User: The target is a DUF4160 domain-containing protein from the Bacteroidota/Chlorobiota group, possibly just one domain of it: MPKLLIIGKFVFTIFSADIEEKRRHVHIISKKGRKYIVAKIWLEPNIEVEKTGNFSKEEINTILKLIEENSVIINEQLDLFYKGEKVKSIKLK

The starting design is an 85-residue minibinder: HLGLSKEQLKVLHSILYKLMFEGSKEAEEKQEEIFDAAGISEKHLDAFFDFFVAPDALWEALDKSPGQSFETAQENFANAVLAQQ

The predicted pose of the binder on its target:
């Protein structure tokens, strides 16, 4: 289960069990108060929220913007994952 | 140094595993109660998240190997975190 990208409080990852899922997506993990929270967002054919988790609407909108702004990096990391190559996480500001 | 016992780290593993790999609604709804019962504070959760997120090796240790018992995965995760402090 590699980390793909870390931006602020958001960790973008993909579960190793999802290697057989052909439709590209990411999970986003964060901490909110006394809870860990997880969302799932599809990347193809268009960016689409599958599960908001306990993220607020504002947080989901921020995550969607970050995905759009970093789509090249995210897709490059996913390419490595689907090739079975080791993914090294990338930390952004 | 996180200030978390081995037993507290096993609780953290259980919650994160259930959230990430099982999509457990019970874990989503009961995290705060479970953390309270285990003596896991908000400061613990912040420190753990920062520590857990930084190294890829700890992130990878969260996962359970095929055929591995859940209890063994918890033990291995807790030991991996303690070894990295």
């Amino acid at each position: 289960m590699p980390k793909l990208l870390i931006i602020g409080k958001f960790v973008f990852t993909i579960f190793s069990a999802d290697i057989e899922e052909k439709r590209r997506h990411v999970h986003i993990i964060s901490k909110k108060g006394r809870k860990y929270i997880v969302a799932k967002i599809w990347l193809e054919p268009n960016i689409e929220v599958e599960k908001t988790g306990n993220f607020s609407k504002e947080e989901i909108n921020t995550i969607l913007k970050l995905i759009e702004e970093n789509s090249v990096i995210i897709n490059e990391q996913l390419d490595l994952f689907y090739k079975g190559e080791k993914v090294k996480s990338i930390k952004l500001k | 140094h996180l200030g978390l016992s081995k037993e507290q780290l096993k609780v953290l593993h259980s919650i994160l595993y259930k959230l990430m790999f099982e999509g457990s609604k019970e874990a989503e709804e009961k995290q705060e109660e479970i953390f309270d019962a285990a003596g896991i504070s908000e400061k613990h959760l912040d420190a753990f998240f920062d520590f857990f997120v930084a190294p890829d090796a700890l992130w990878e240790a969260l996962d359970k190997s095929p055929g591995q018992s859940f209890e063994t995965a918890q033990e291995n995760f807790a030991n991996a975190v303690l070894a990295q402090q």

Where does it sit?

Model: Its first three helices surround target Tyr36, with acidic side chains facing nearby Lys31 and Arg34. Binder Met20 and Trp59 lie against a patch containing target Met1 and Ile29. All structures here are modeled, so every effect on binding is a prediction, not a measurement.

User: What does changing binder glutamate 32 to aspartate do?

Model: Predicted affinity holds steady. In helix 2, Glu32 rests against target Arg34 and Lys35. The shorter aspartate keeps the charge but reaches only Lys35, apparently at little cost. The starting design remains the current lead.

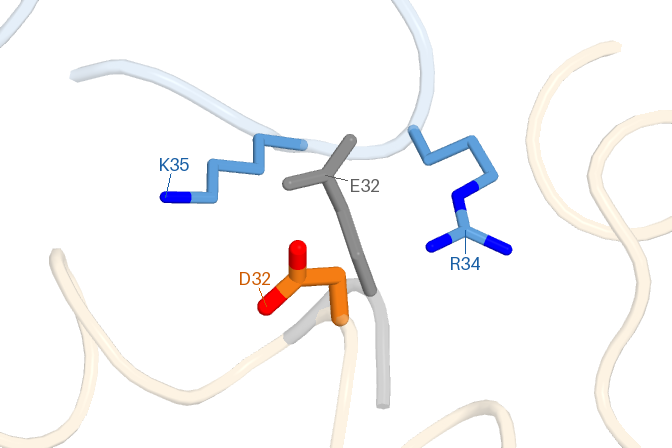
Glutamate 32 to aspartate near target Arg34 and Lys35, with the old side chain gray, the new one orange and target residues blue. These views use one predicted model apiece and draw its polar contacts as dashes; the text goes by what most predictions agree on, which may be fewer bonds.

User: And aspartate 63 to glutamine?

Model: The prediction is about level. Asp63, in helix 4, only grazes target Met1 and Ser16. Glutamine leans on Met1 and hydrogen-bonds to its backbone, but brings no evident advantage and is not kept.

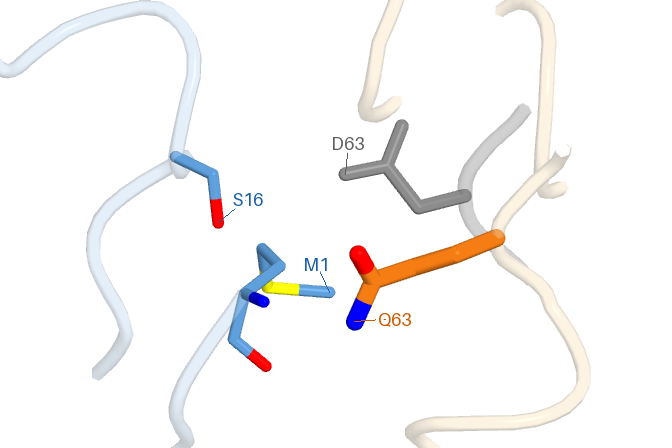
Aspartate 63 to glutamine, with target Met1 and Ser16.

User: Glutamine 31 to lysine?

Model: This is computed to be strongly unfavorable. Gln31, in helix 2, lies against target Lys35 and Tyr36 and hydrogen-bonds to the Tyr36 backbone. The variant has no reliable pose, so its contacts are unknown. Plausibly, lysine loses that bond and brings positive charge to an already positive patch.

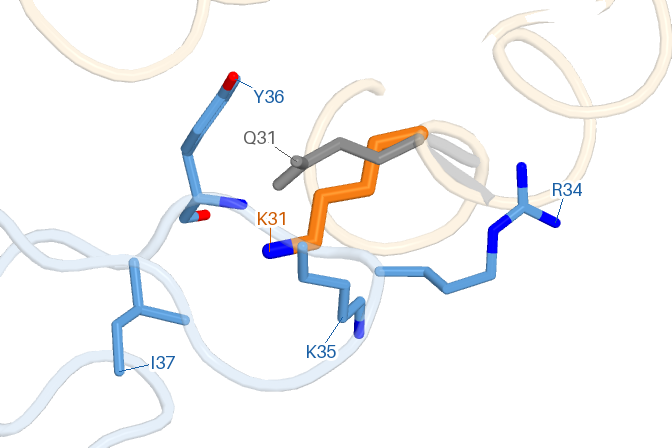
Glutamine 31 to lysine, overlaid on the earlier pose beside target Arg34, Lys35, Tyr36 and Ile37.

User: What about glutamate 60 to methionine?

Model: The variant is about as likely to bind, by the model. Glu60, in helix 4, merely brushes target Met1, and methionine finds no lasting contact, so little seems at stake in this pose.

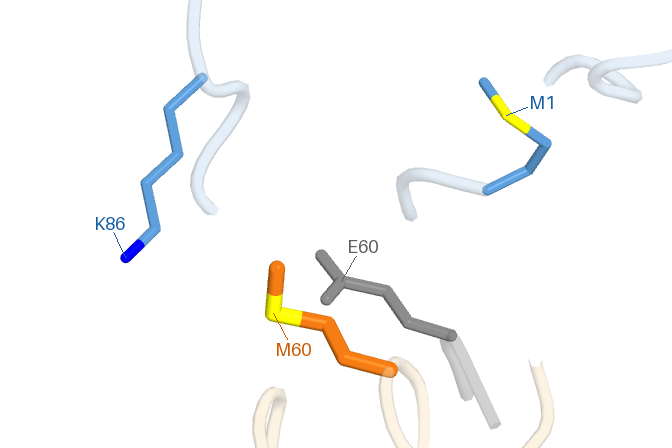
Glutamate 60 to methionine, with target Met1 and Lys86.

User: Leucine 12 to methionine?

Model: It ties with the current lead in the prediction. Both side chains pack from helix 1 against target Tyr36, suggesting that either nonpolar shape suits the ring.

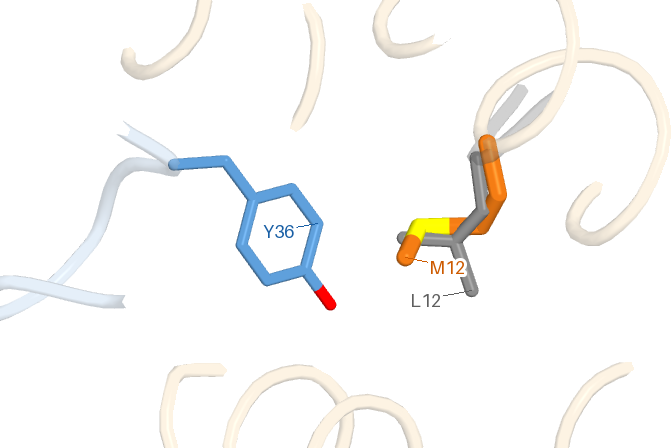
Leucine 12 to methionine beside target Tyr36.

User: And leucine 12 to lysine?

Model: Predicted affinity falls. Lysine replaces the packing against target Tyr36 with a hydrogen bond, while binder Leu45 loses its backbone bond to Tyr36 and its contact with target Lys31. The ring seems better served by nonpolar cover than by a charged partner.

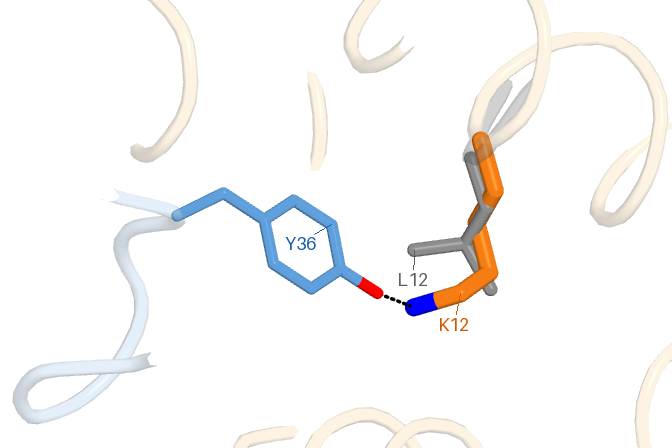
Leucine 12 to lysine beside target Tyr36.

User: Aspartate 36 to asparagine?

Model: The computed effect is neutral. This helix 2 residue trades its salt bridge with target Arg34 for a hydrogen bond, so a neutral polar partner appears sufficient here. The current lead stays.

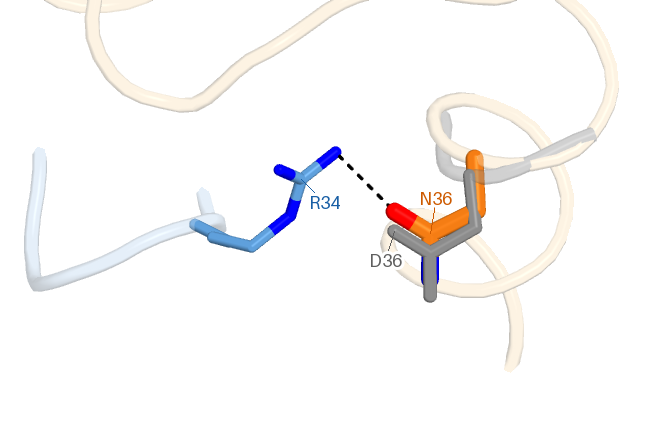
Aspartate 36 to asparagine facing target Arg34.

User: How does aspartate 56 to proline fare?

Model: The modelled interface deteriorates. Asp56, early in helix 4, forms a salt bridge with target Lys3 and a hydrogen bond with Ser89. Proline has neither charge nor polar side-chain groups and holds no stable contact, which probably explains the setback.

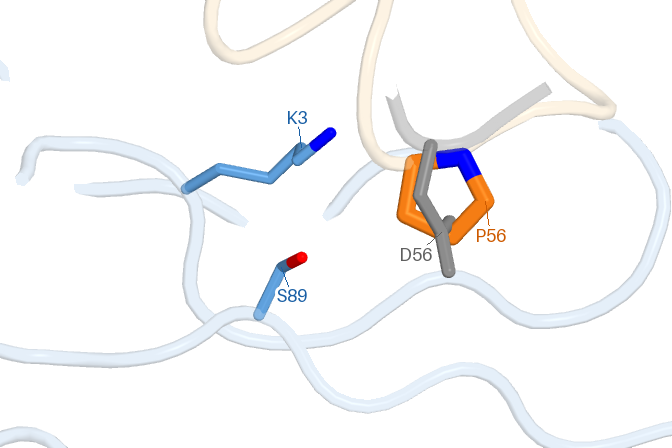
Aspartate 56 to proline near target Lys3 and Ser89, with the old binder overlaid on the new pose.

User: Methionine 20 to leucine?

Model: Predicted affinity rises sharply, and this becomes the current lead. Met20, in helix 1, touches target Met1, Phe15 and Ile29. Leucine keeps Phe15 and Ile29 but exchanges Met1 for Val38. Binder Leu19 also reaches Val38, and Glu28 gains a backbone hydrogen bond with target Asn54, although Asp56 lets go of target Ser89. The benefit may come from the binder settling differently across this nonpolar surface.

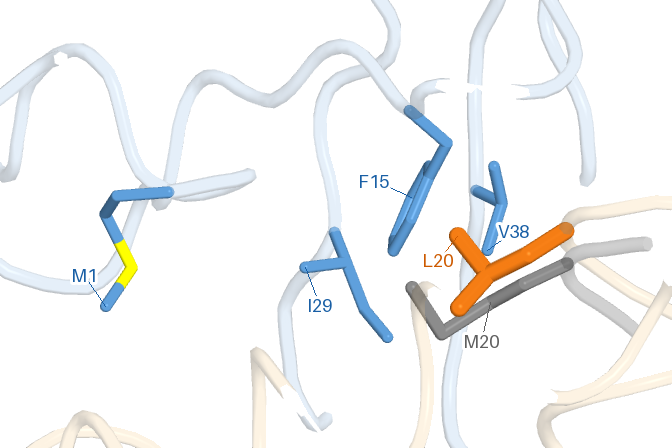
Methionine 20 to leucine among target Met1, Phe15, Ile29 and Val38.

User: On that background, aspartate 63 to tryptophan?

Model: The variant comes out far behind in the prediction. In the current lead, Asp63 nestles against target Pro2, Phe15 and Ser16, hydrogen-bonding to both the backbone and side chain of Ser16. Tryptophan keeps none of this, perhaps being too bulky and unable to accept those bonds. The new contacts with target Val38 from Leu19 and with Asn54 also disappear.

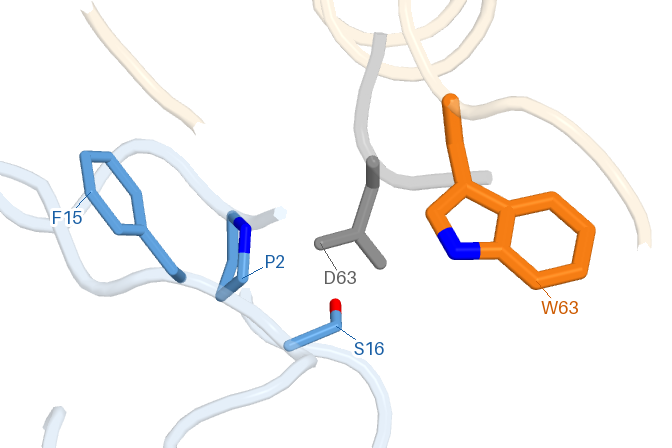
Aspartate 63 to tryptophan, with target Pro2, Phe15 and Ser16.

User: Leucine 20 to threonine?

Model: Binding is much less likely, by the model. Threonine keeps target Phe15 but touches Met1 in place of Ile29 and Val38, and binder Glu42 loses its salt bridge with target Lys31. Threonine may be too short to span the patch.

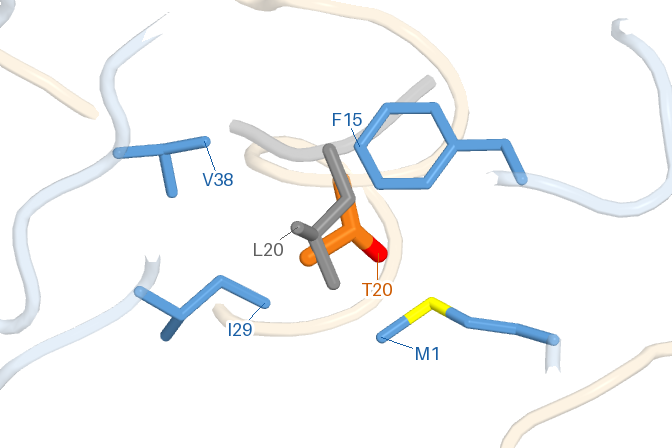
Leucine 20 to threonine among target Met1, Phe15, Ile29 and Val38.

User: Proline 55 to serine?

Model: This is computed to be favorable and joins Leu20 in the current lead. Both residues, in the loop before helix 4, only skim target Lys3, and binder Ala54 even loses a backbone bond to it. The contacts do not explain the gain; a more flexible loop is one possibility.

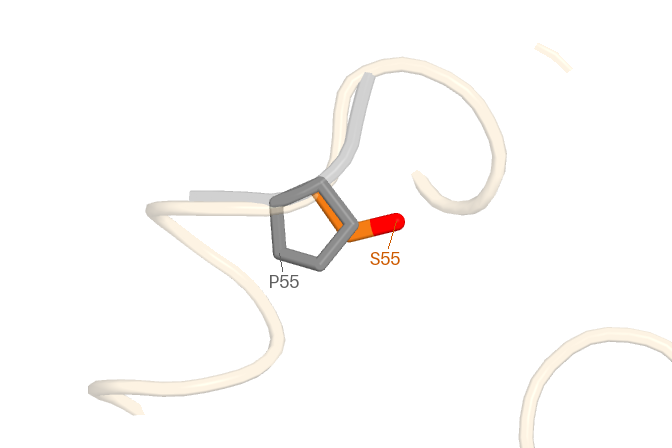
Proline 55 to serine, with no target residue near enough to draw.

User: Leucine 16 to phenylalanine?

Model: Predicted affinity is essentially unchanged. Either residue packs from helix 1 onto target Tyr36, but with phenylalanine there, binder Phe48 loses contact with that ring. The extra bulk seems tolerated without helping, and Leu16 stays.

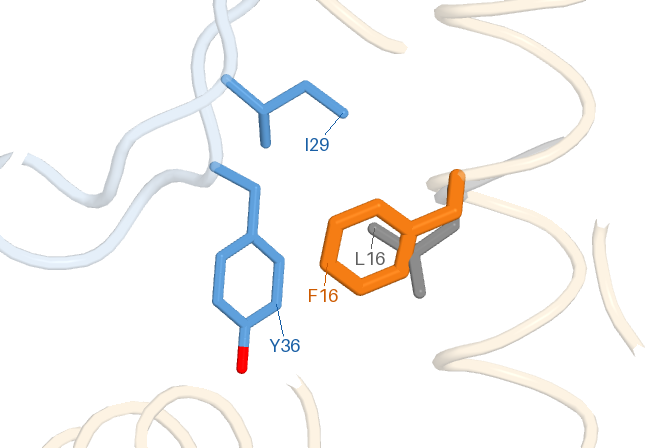
Leucine 16 to phenylalanine near target Ile29 and Tyr36.

User: What about leucine 45 to isoleucine?

Model: Neither comes out ahead in the prediction. In helix 3, both isomers lie against target Arg34 and Tyr36 and keep the backbone hydrogen bond with Tyr36. Contacts come and go elsewhere with no apparent net effect, so the current lead stands.

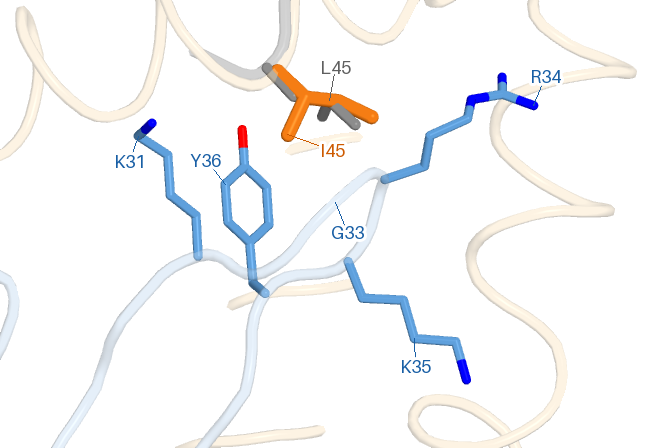
Leucine 45 to isoleucine beside target Lys31, Gly33, Arg34, Lys35 and Tyr36.

User: Leucine 20 to glutamine?

Model: The modelled interface is about as good, and leucine is retained. Glutamine gives up target Ile29 but keeps Phe15 and Val38, so this position need not be strictly nonpolar. Leucine and glutamine both reach Val38, whereas methionine and threonine touch Met1 instead. That suggests placement matters more than greasiness.

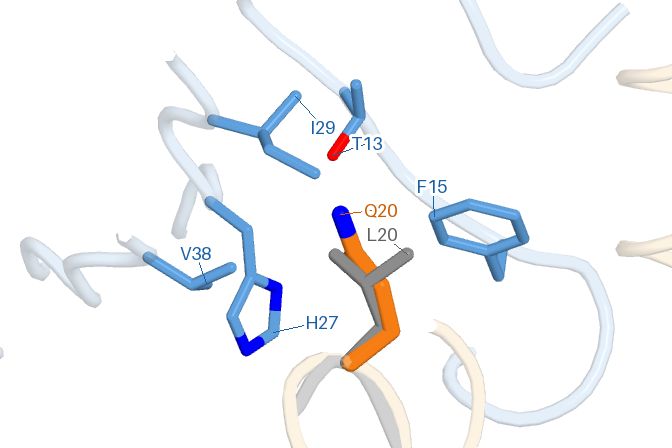
Leucine 20 to glutamine among target Thr13, Phe15, His27, Ile29 and Val38.

User: Glutamate 60 to histidine?

Model: Predicted affinity falls steeply. Glu60 now rests on target Met1, while histidine has no persistent contact. Binder Leu20 and Phe21 pick up Met1, and Leu19 and Gly23 lose target Val38 and Lys51, respectively. Methionine was tolerated when position 60 was scarcely engaged, so Glu60 may matter specifically in this newer arrangement.

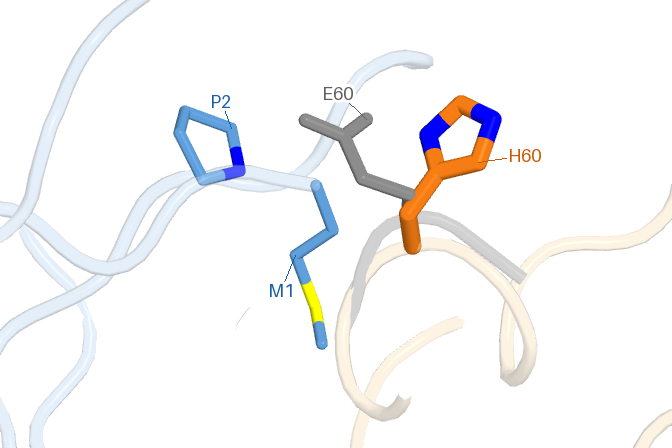
Glutamate 60 to histidine near target Met1 and Pro2.

User: And glutamate 32 to aspartate on the current lead?

Model: Again the computed effect is negligible. Glu32 now has a salt bridge with target Arg34, which aspartate gives up while still touching Lys35. Binder Asp36 also pairs with Arg34, perhaps making this bridge dispensable. Glu32 stays.

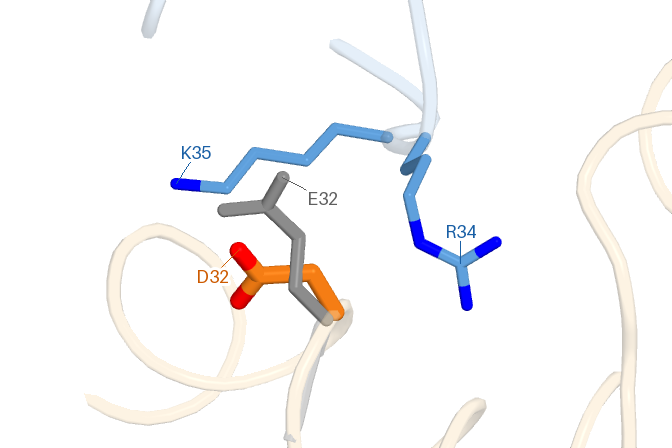
Glutamate 32 to aspartate in the current lead, with target Arg34 and Lys35.

User: Glutamate 28 to phenylalanine?

Model: The variant is less likely to bind, by the model. Glu28, in helix 2, makes backbone hydrogen bonds with target Lys35 and Asn54 and a salt bridge with Lys51. Phenylalanine only rests against Lys35 and Asn54, and binder Gly23 loses its bond to Lys51. Packing seems a poor replacement for these polar links.

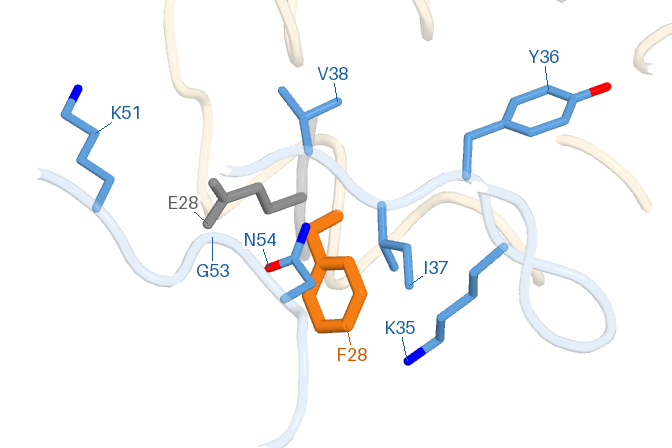
Glutamate 28 to phenylalanine near target Lys35, Tyr36, Val38, Lys51 and Asn54.

User: Aspartate 63 to serine?

Model: It is computed to be highly unfavorable. Serine just grazes target Met1, giving up Pro2, Phe15 and the hydrogen bonds to Ser16. As with tryptophan, binder Leu19 leaves target Val38 and Leu20 moves onto Met1. Since both a small and a large replacement do poorly, the carboxylate's fit at Ser16 probably anchors this pose. Glutamine was tolerated before that anchor existed.

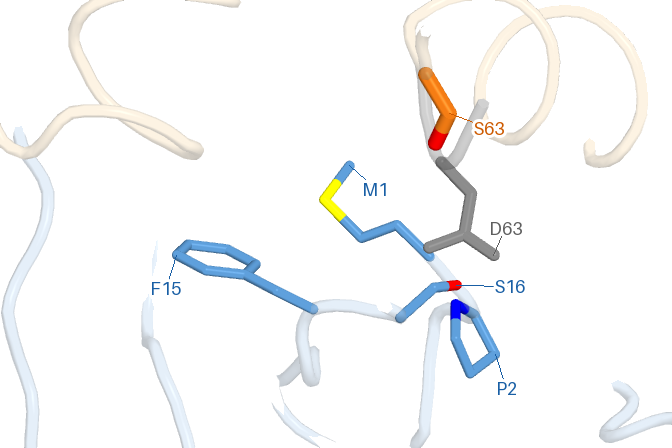
Aspartate 63 to serine, with target Met1, Pro2, Phe15 and Ser16.

User: Which design is best overall?

Model: The one carrying methionine 20 to leucine and proline 55 to serine. It comes out far ahead of the start in the prediction, with a confidently modelled interface.

Its sequence is: HLGLSKEQLKVLHSILYKLLFEGSKEAEEKQEEIFDAAGISEKHLDAFFDFFVASDALWEALDKSPGQSFETAQENFANAVLAQQ

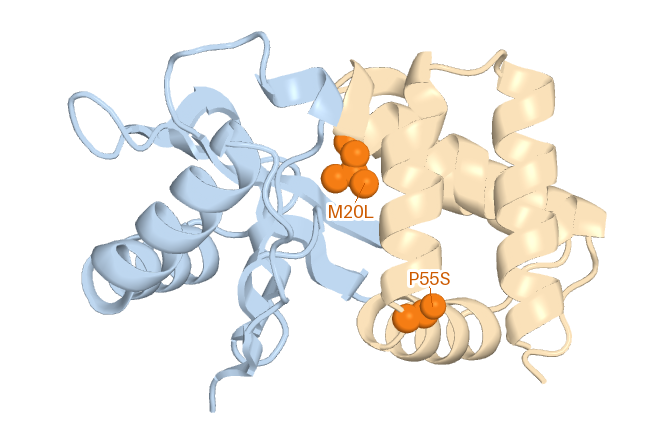
The final complex, with the target pale blue, the binder pale orange and the substituted side chains as orange spheres.

User: What does this target want from a binder?

Model: The predictions favor nonpolar cover around target Tyr36, supplied by binder positions 12, 16, 19, 35, 45, 48 and 49, with Gln31 bonding to its backbone. Conservative swaps at 12, 16 and 45 are tolerated. Position 20 does best with leucine or glutamine, reaching target Phe15 and Val38, and serine is preferred over proline at 55.

They also favor acidic residues at particular spots: Glu28 toward target Lys51, Asp56 toward Lys3, Glu60 against Met1 and Asp63 at Ser16. The individual salt bridges from 32 and 36 to target Arg34 look more expendable. Trp59 lies across target Pro2, Val11, Thr13 and Phe15, though no variant tests it.

The substitutions to avoid, by the model, are lysine at 12 or 31, threonine at 20, phenylalanine at 28, proline at 56 and, once Leu20 is in place, histidine at 60 and tryptophan or serine at 63.